# Fitting an antibody Fv to a bacterial Dabb family protein

The surface this antibody covers on its target, a bacterial Dabb family protein, consists of two helical stretches and their adjoining loops. Alanines and other nonpolar residues lie among histidines and a few charged side chains.

Target sequence: MPIRHLVLLKFKPEVSAQQQAELEHAFCALQDAIADVISLEWGRNNSPEGLVKGFTHCFNLTFADDTGRARYLPHPVHQAFVAQLKPALDDVLVFDYTV

Starting Fv: VH: DVQLQESGPSLVKPSQTLSLTCSVTGDSISLKLLSWIRKFPGNRLEYMGYVFAVFLTYYNPSLKSRISITRDTSKNQYYLDLNSVTTEDTATYYCANSDMRYWGQGTLVTVSA VL: DIVLTQSPATLSVTPGNSVSLSCRASQSVREFLHWYQQKSHESPRLLIKFGNELESGIPSRFSGSGSGTDFTLSINSVETEDFGMYFCQQFWKDPFTFGGGTKLEIK

Here is the predicted structure of the unmutated complex.
């Protein structure tokens, strides 16, 4: 059963637009570097309801099953990316569900 | 069809910098993990490193002070620079991308006086 | 560094027979191991991903098994185009390392 992996990002105030763009590009590139990522889509938060809580980005990844996610999370390229992303964040929210 | 082609000198003198280009056709390198691998005489393979996105590189610790991997997305090319070469750097050099699915033909580089 | 030990170093086989090639890792690589074929004067060709997943376009006579430290590449009914070098490669821990290879040759 496919799994959706949603990652919402809240960047630290000092992270520049250029730094954000570089991290966005690298996040998108994970789908080619890690075959278990079947698809990736993302966007900046444009919700009008006043409930965004400072989260400006959402990345939505799809895995074919639990095995795909289990290989993705510890994958060396993903871990190298996380090491660059995590210091730039004030917060991150992860929500996974089975489709 | 995706194709990769290595180019550069076949002979380099000791202490010089080995510079190679990987030219890619049939797909964009913009979102790819872009690797260099070499094969020594005697069939030993070594993973040299990669460039991923704008800022993320990995270099084999045995090469760390001598290696640089860079890219130019407008030319759809990426590059290997290996400084201060010795005869032990004589090898066939391959570029590879997309989770090592696509490889160039390889280019033999001999380091000799 | 994770050392990958391939055995045997050379394997002689008559076409039509089946063979198994071993790759043993010095520490667990879980399922993060690829197998490659390299024929004389050619680039390496990806055969098996993650220990057991056949790459698109690779004949079904190739298969892989194992996880952790012990991996096997099997070729059922070897064909003449199968002769050449076979390498395993781990991508669990940096640096990514290759095995020393197994030469598959005609008996």
């Amino acid at each position: 059963m496919p799994i959706r992996h949603l990652v919402l990002l809240k960047f630290k105030p000092e992270v520049s637009a250029q730094q954000q763009a570089e991290l966005e590009h690298a996040f998108c590139a994970l789908q080619d570097a890690i075959a278990d990522v079947i698809s990736l889509e993302w966007g900046r938060n444009n919700s009008p309801e006043g409930l965004v809580k400072g989260f400006t980005h959402c990345f939505n990844l799809t895995f074919a099953d639990d095995t795909g996610r289990a290989r993705y999370l510890p994958h060396p390229v993903h871990q190298a990316f996380v090491a660059q992303l995590k210091p730039a964040l004030d917060d991150v929210l992860v929500f996974d569900y089975t489709v | 069809d995706v194709q990769l082609q290595e180019s550069g000198p076949s002979l380099v003198k000791p202490s010089q910098t080995l510079s190679l280009t990987c030219s890619v056709t049939g797909d964009s390198i913009s979102l790819k993990l872009l690797s260099w691998i070499r094969k020594f005489p005697g069939n030993r393979l070594e993973y040299m490193g990669y460039v991923f996105a704008v800022f993320l590189t990995y270099y084999n610790p045995s090469l760390k002070s001598r290696i640089s991997i860079t890219r130019d997305t407008s030319k759809n090319q990426y590059y290997l620079d290996l400084n201060s070469v010795t005869t032990e750097d004589t090898a066939t050099y391959y570029c590879a991308n997309s989770d090592m699915r696509y490889w160039g033909q390889g280019t033999l580089v001999t380091v000799s006086a | 560094d994770i050392v990958l030990t391939q055995s045997p170093a050379t394997l002689s086989v008559t076409p039509g027979n089946s063979v198994s090639l071993s790759c043993r890792a010095s520490q667990s690589v879980r399922e993060f191991l690829h197998w490659y074929q390299q024929k004389s004067h050619e680039s390496p060709r990806l055969l098996i991903k993650f220990g057991n997943e056949l790459e698109s376009g690779i004949p079904s006579r190739f298969s892989g098994s194992g996880s952790g430290t012990d991996f096997t590449l099997s070729i059922n009914s070897v064909e003449t185009e199968d002769f050449g070098m076979y390498f395993c490669q781990q991508f669990w821990k940096d640096p990514f390392t290759f095995g020393g290879g197994t030469k598959l040759e005609i008996k």

Heavy- and light-chain residues carry the prefixes H: and L:, target residues carry none, and numbering is sequential along each chain. Every structure and binding outcome here is computed, not measured. Each candidate is compared with the baseline, the best design so far.

## Candidate 1

With H:p.Ala53Leu + H:p.Ser98Tyr + L:p.Arg30Lys, the modelled interface deteriorates sharply. In the baseline, H:Ala53 rests on Ala26, H:Ser98 grazes Asp32, and L:Arg30 hydrogen-bonds to the Ala70 backbone. The variant has no reliable pose, so crowding by the larger side chains is only a guess.

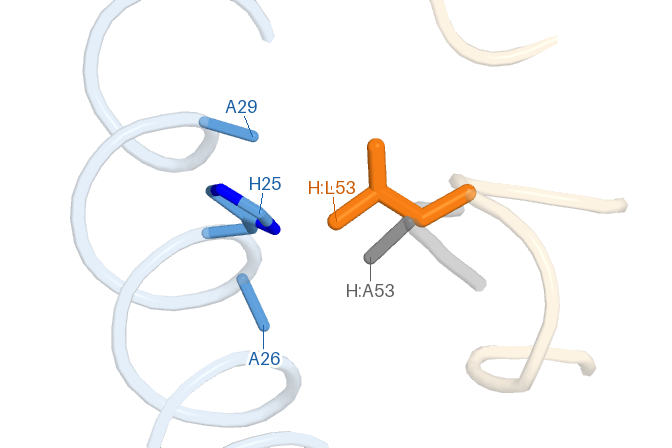
H:p.Ala53Leu beside His25, Ala26 and Ala29, with the old side chain gray, the new one orange and target residues blue. These views use one predicted model apiece and draw its polar contacts as dashes; the text goes by what most predictions agree on, which may be fewer bonds.

## Candidate 2

H:p.Phe55Met is predicted to bind worse. The CDR-H2 phenylalanine lies against Glu22, Leu23, Ala26 and Gln84, whereas the methionine variant cannot be placed with confidence. A flexible hydrophobic chain seems a poor substitute for the broad, rigid ring.

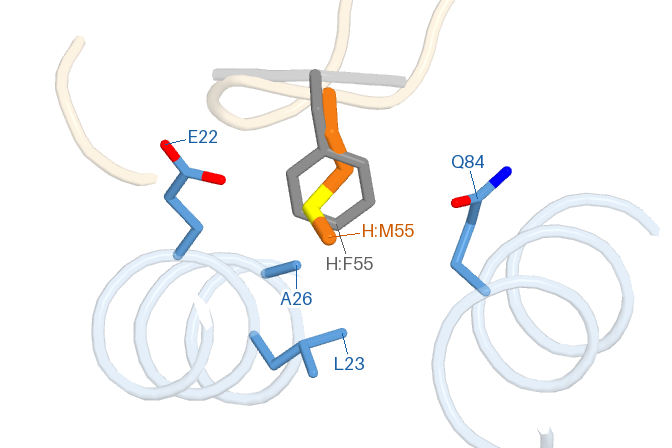
H:p.Phe55Met with Glu22, Leu23, Ala26 and Gln84.

## Candidate 3

H:p.Phe52Leu greatly increases predicted affinity. In CDR-H2, phenylalanine touches Ala29, Leu30, Ala33 and Val77, while leucine packs mainly on Ala29. H:Ser98 now meets Asp32 and hydrogen-bonds to its backbone, although the H:Lys32 salt bridge to Asp32 and some CDR-H2 packing disappear. The smaller side chain may let the heavy chain settle more comfortably against the helix. This becomes the baseline.

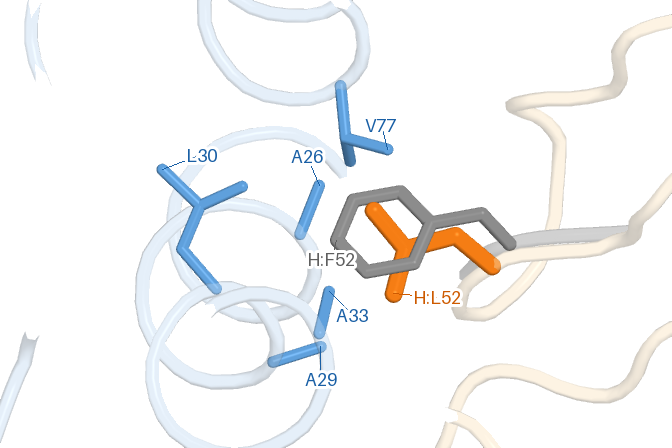
H:p.Phe52Leu with Ala26, Ala29, Leu30, Ala33 and Val77.

## Candidate 4

H:p.Phe55Gly + H:p.Ser98Gly + L:p.Phe91Ile is predicted to destabilize the complex considerably. The glycines give up the ring's packing and the serine's hydrogen bonds to Asp32, and H:Ser30 loses its bonds to His25. L:Ile91 reaches His75, where phenylalanine only brushed Pro76. The missing H:Phe55 ring is a likely cause, though it is not isolated here.

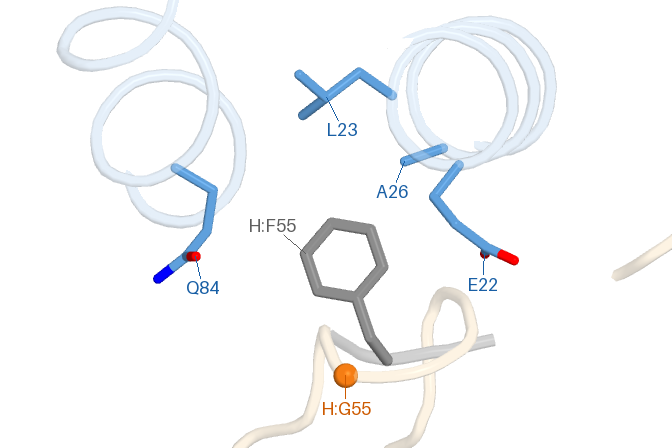
H:p.Phe55Gly with Glu22, Leu23, Ala26 and Gln84.

## Candidate 5

With H:p.Phe55Gly alone, the modelled interaction gets much weaker. Glycine has no side chain to cover the patch around Leu23 and Ala26, and no dependable pose emerges. This edit is therefore enough to cause a large loss.

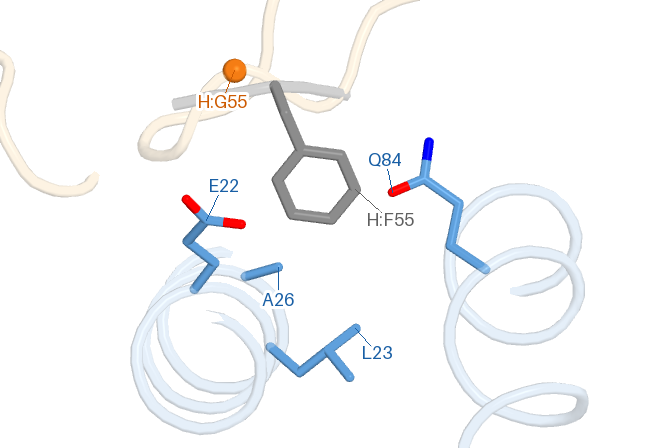
H:p.Phe55Gly beside Glu22, Leu23, Ala26 and Gln84.

## Candidate 6

Predicted affinity decreases steeply with H:p.Ser98His. The CDR-H3 serine hydrogen-bonds to both the side chain and backbone of Asp32, which histidine merely skims. CDR-H1 also loses a hydrogen bond to His25 and its packing on Cys28, suggesting that the bulkier ring disturbs the neighbouring loop.

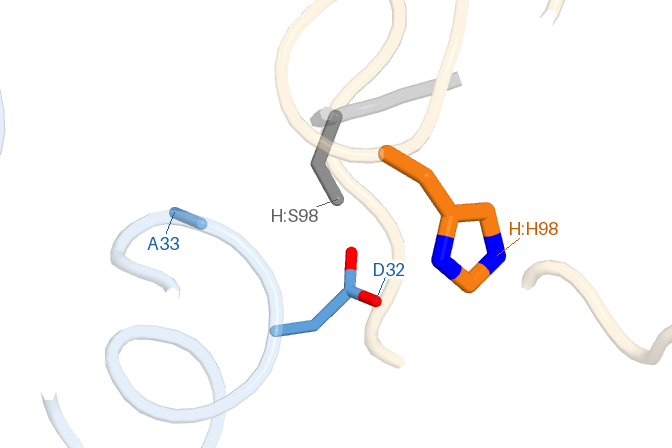
H:p.Ser98His with Asp32 and Ala33.

## Candidate 7

H:p.Val54Ile + H:p.Tyr58Phe + L:p.Phe91Ile leaves predicted affinity essentially unchanged. H:Val54 only brushes His25, and neither its replacement nor either ring at H:58 holds a contact. L:91 stays marginal near Pro76. These positions contribute little in this pose, and even losing the H:Ser30 bonds to His25 has no evident cost. The baseline stays.

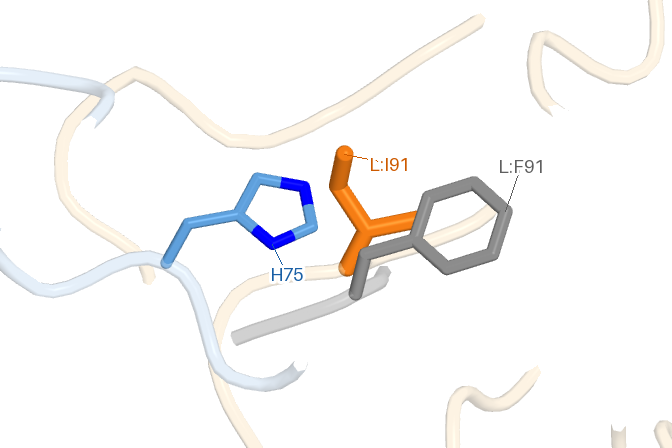
L:p.Phe91Ile with His75.

## Candidate 8

For H:p.Ala53Gly + H:p.Val54Ile + L:p.Glu31Asp, the modelled interface deteriorates markedly. H:Ile54 gains packing on Glu22 and His25, and L:Asp31 forms a salt bridge with Arg71. However, H:Gly53 loses Ala26, and H:Ser98 loosens its hold on Asp32. Removing the alanine methyl may unseat CDR-H2, but the edits cannot be separated.

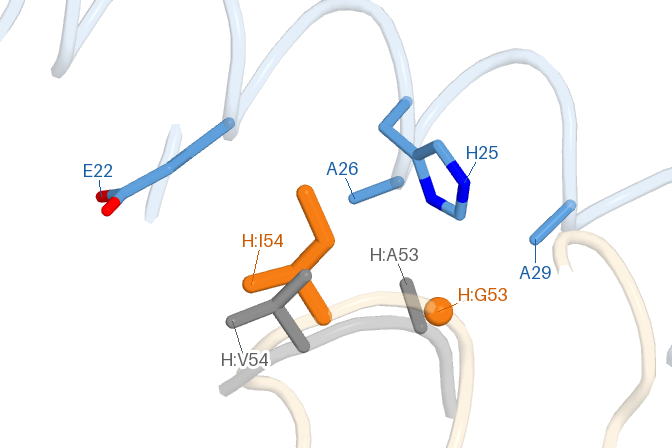
H:p.Ala53Gly + H:p.Val54Ile with Glu22, His25, Ala26 and Ala29.

## Candidate 9

H:p.Ala53Arg + H:p.Leu56Asn + L:p.Phe91Ile is predicted to bind far worse, with no trustworthy pose. A long, charged side chain replaces the methyl on Ala26, and a polar amide replaces the leucine on Ala80 and Phe81. Either could be a poor match for this nonpolar surface.

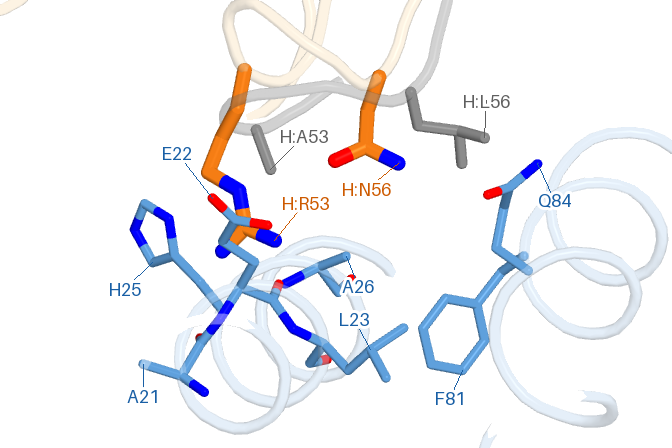
H:p.Leu56Asn + H:p.Ala53Arg laid onto the baseline pose, near Glu22, His25, Ala26, Phe81 and Gln84.

## Candidate 10

With H:p.Lys32Arg + H:p.Val54Ile + H:p.Leu56Phe, the modelled interaction is about as strong as before. H:Arg32 adds a salt bridge to Asp32, and H:Phe56 keeps Phe81 while trading Ala80 for Leu23, Ala26 and Gln84. H:Ile54 makes no lasting contact. CDR-H1 loses its His25 hydrogen bonds and Ala29 packing, perhaps cancelling the gains. The edits are not kept.

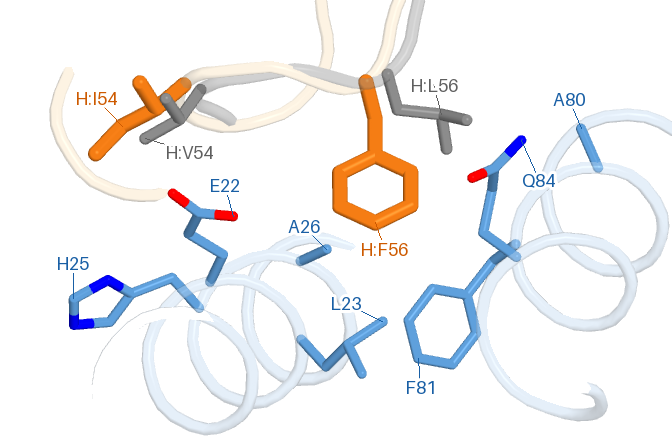
H:p.Leu56Phe + H:p.Val54Ile with Leu23, His25, Ala26, Ala80, Phe81 and Gln84.

## Candidate 11

H:p.Ser30Asn + H:p.Leu33Lys + L:p.Glu53Pro decreases predicted affinity severely and leaves the pose uncertain. In the baseline, H:Ser30 bonds to His25, H:Leu33 packs on Ala33 and Val77, and L:Glu53 pairs with Arg71. Lysine brings charge to a nonpolar spot and proline cannot form a salt bridge, so either may contribute.

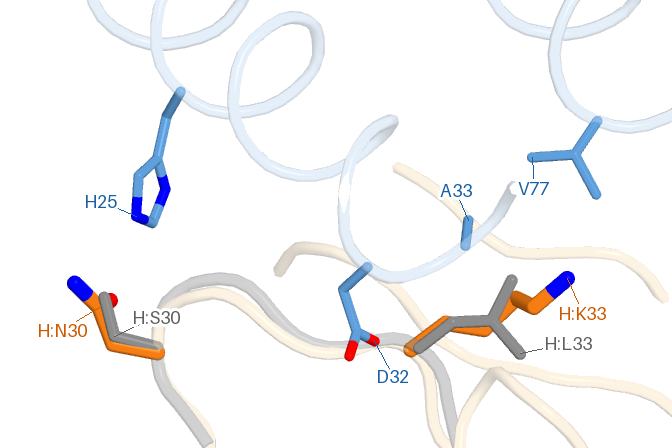
H:p.Leu33Lys + H:p.Ser30Asn laid onto the baseline pose, near His25, Asp32, Ala33 and Val77.

## Candidate 12

After H:p.Phe55Arg + L:p.Phe50Met + L:p.Glu53Asp, the modelled interaction gets far weaker. Both new CDR-L2 residues preserve their predecessors' contacts with Arg71. H:Arg55 gains a salt bridge to Glu22 and a backbone hydrogen bond to Gln84 but abandons the ring's packing, while CDR-H1 loses contacts with His25 and Ala29. Polar bonds apparently cannot replace the aromatic cover.

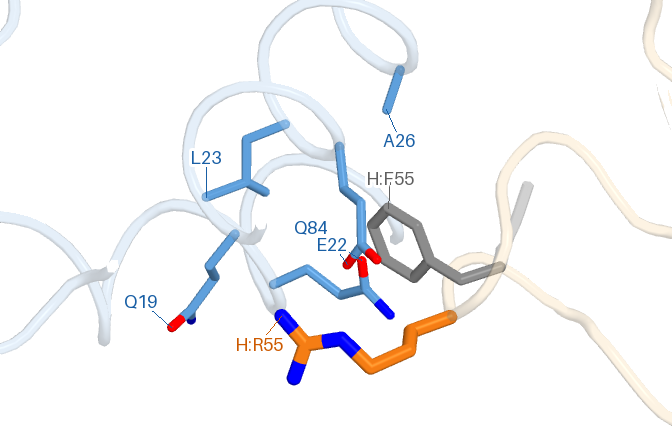
H:p.Phe55Arg with Gln19, Glu22, Leu23, Ala26 and Gln84.

## Candidate 13

H:p.Ser30His + H:p.Tyr50His + L:p.Phe32Trp is predicted to bind much worse. L:Trp32 adds Pro74 to the existing contacts with Arg71, His75 and Pro76. Yet H:His30 loses the His25 bonds, H:His50 and H:Leu33 both slip from Val77, and L:Glu31 leaves Arg71. These scattered losses plausibly outweigh the larger ring's reach.

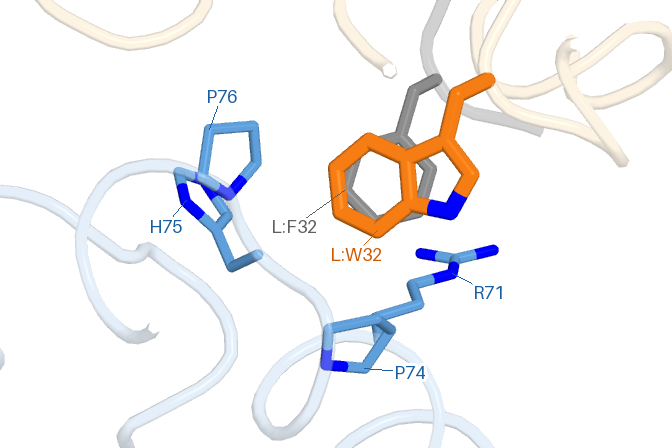
L:p.Phe32Trp with Arg71, Pro74, His75 and Pro76.

## Candidate 14

With H:p.Ser98Gly + H:p.Asp99Pro + L:p.Glu31Asp, the modelled interface improves. Glycine surrenders the serine's hydrogen bonds, but H:Lys32 regains its salt bridge to Asp32. H:Pro99 lightly touches Asp32 and Ala33, where aspartate had no stable contact, and L:Asp31 adds a salt bridge to its packing on Arg71.

Removing an acid near Asp32 may ease repulsion, and proline may stiffen CDR-H3. The other two edits also occur in unfavourable combinations, so none can take sole credit. All three enter the baseline.

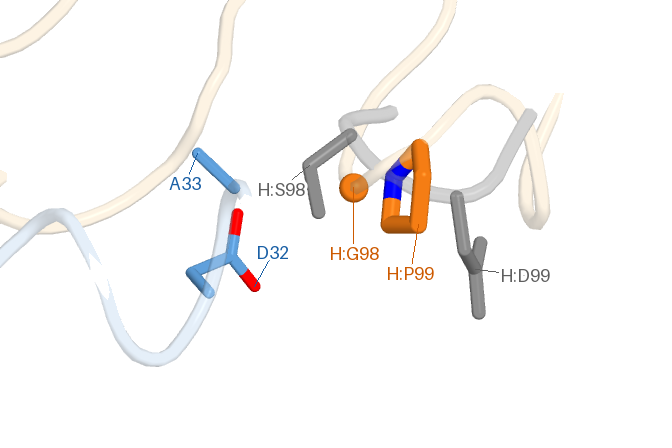
H:p.Ser98Gly + H:p.Asp99Pro with Asp32 and Ala33.

## Candidate 15

H:p.Lys32Asn + H:p.Leu52Val + H:p.Phe55Gln is predicted to destabilize the complex greatly, and no convincing pose results. The edits remove the charge paired with Asp32, shorten the side chain on Ala29 and Ala33, and make H:55 polar. Any of these could matter.

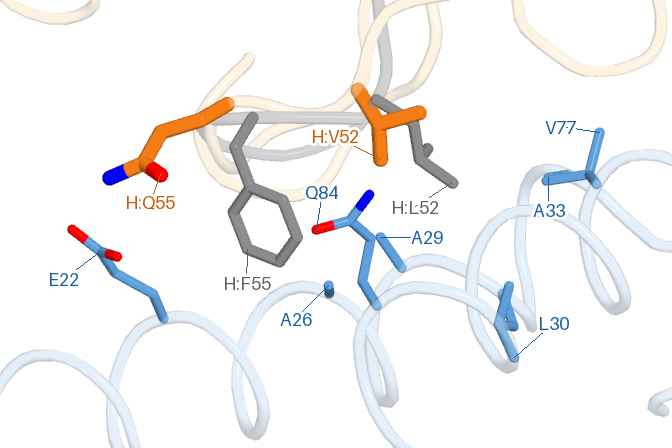
H:p.Phe55Gln + H:p.Leu52Val laid onto the baseline pose, near Glu22, Ala26, Ala29, Ala33 and Gln84.

## Candidate 16

On the current baseline, H:p.Phe55Gly decreases predicted affinity heavily. Glycine holds none of the ring's contacts. H:Leu52 shifts from Ala33 to Ala26, H:Val54 meets Glu22, and H:Leu56 loses Phe81. The loop seems to rearrange around the gap without making up for it.

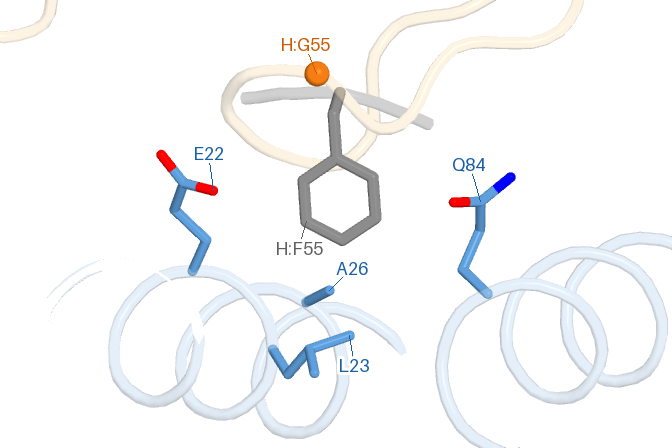
H:p.Phe55Gly near Glu22, Leu23, Ala26 and Gln84.

## Candidate 17

With L:p.Phe91Ile, the modelled interaction gets weaker. In this baseline the CDR-L3 phenylalanine packs on His75 and Val77, whereas isoleucine only grazes His75 and Pro76. L:Phe32 also loses Pro76. The ring has more contact to lose now, which may explain why the same edit was tolerated in candidate 7.

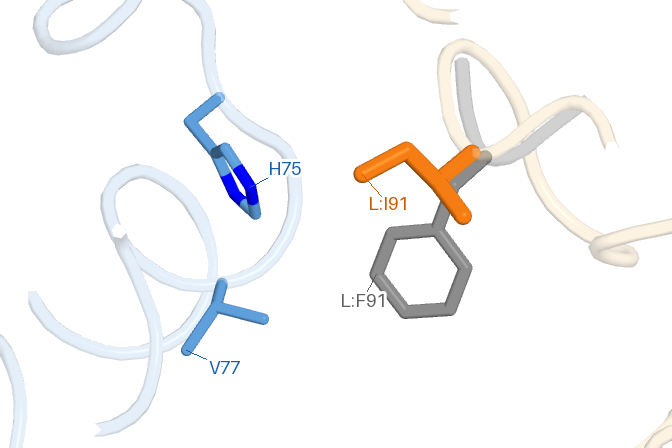
L:p.Phe91Ile with His75 and Val77.

## What this target wants

The best design is candidate 14, carrying H:p.Phe52Leu + H:p.Ser98Gly + H:p.Asp99Pro + L:p.Glu31Asp. It has a confidently modelled interface and is predicted to bind far better than the starting Fv.

Final Fv: VH: DVQLQESGPSLVKPSQTLSLTCSVTGDSISLKLLSWIRKFPGNRLEYMGYVLAVFLTYYNPSLKSRISITRDTSKNQYYLDLNSVTTEDTATYYCANGPMRYWGQGTLVTVSA VL: DIVLTQSPATLSVTPGNSVSLSCRASQSVRDFLHWYQQKSHESPRLLIKFGNELESGIPSRFSGSGSGTDFTLSINSVETEDFGMYFCQQFWKDPFTFGGGTKLEIK

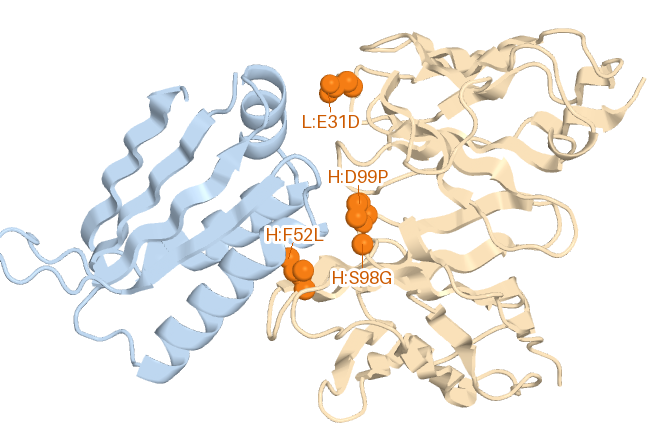
The final complex, with the target pale blue, the binder pale orange and side chains differing from the start as orange spheres.

The predictions favor closely fitted nonpolar side chains along the helices. Single edits support phenylalanine at H:55 over Leu23 and Ala26, leucine rather than phenylalanine at H:52 against Ala29, and phenylalanine at L:91 beside His75 and Val77. Combined edits suggest keeping alanine at H:53 and hydrophobic residues at H:33 and H:56.

Around this core, the favored design pairs H:Lys32 with Asp32, next to a compact glycine and proline in CDR-H3. L:Asp31 and L:Glu53 pair with Arg71, while L:Phe32, L:Phe50, L:Trp92 and L:Phe96 cover Arg71 and the stretch from Pro74 to Pro76.

The predictions argue against giving up the H:55 ring, putting bulk at H:98, or introducing polar side chains over the nonpolar patches, even when a new salt bridge results.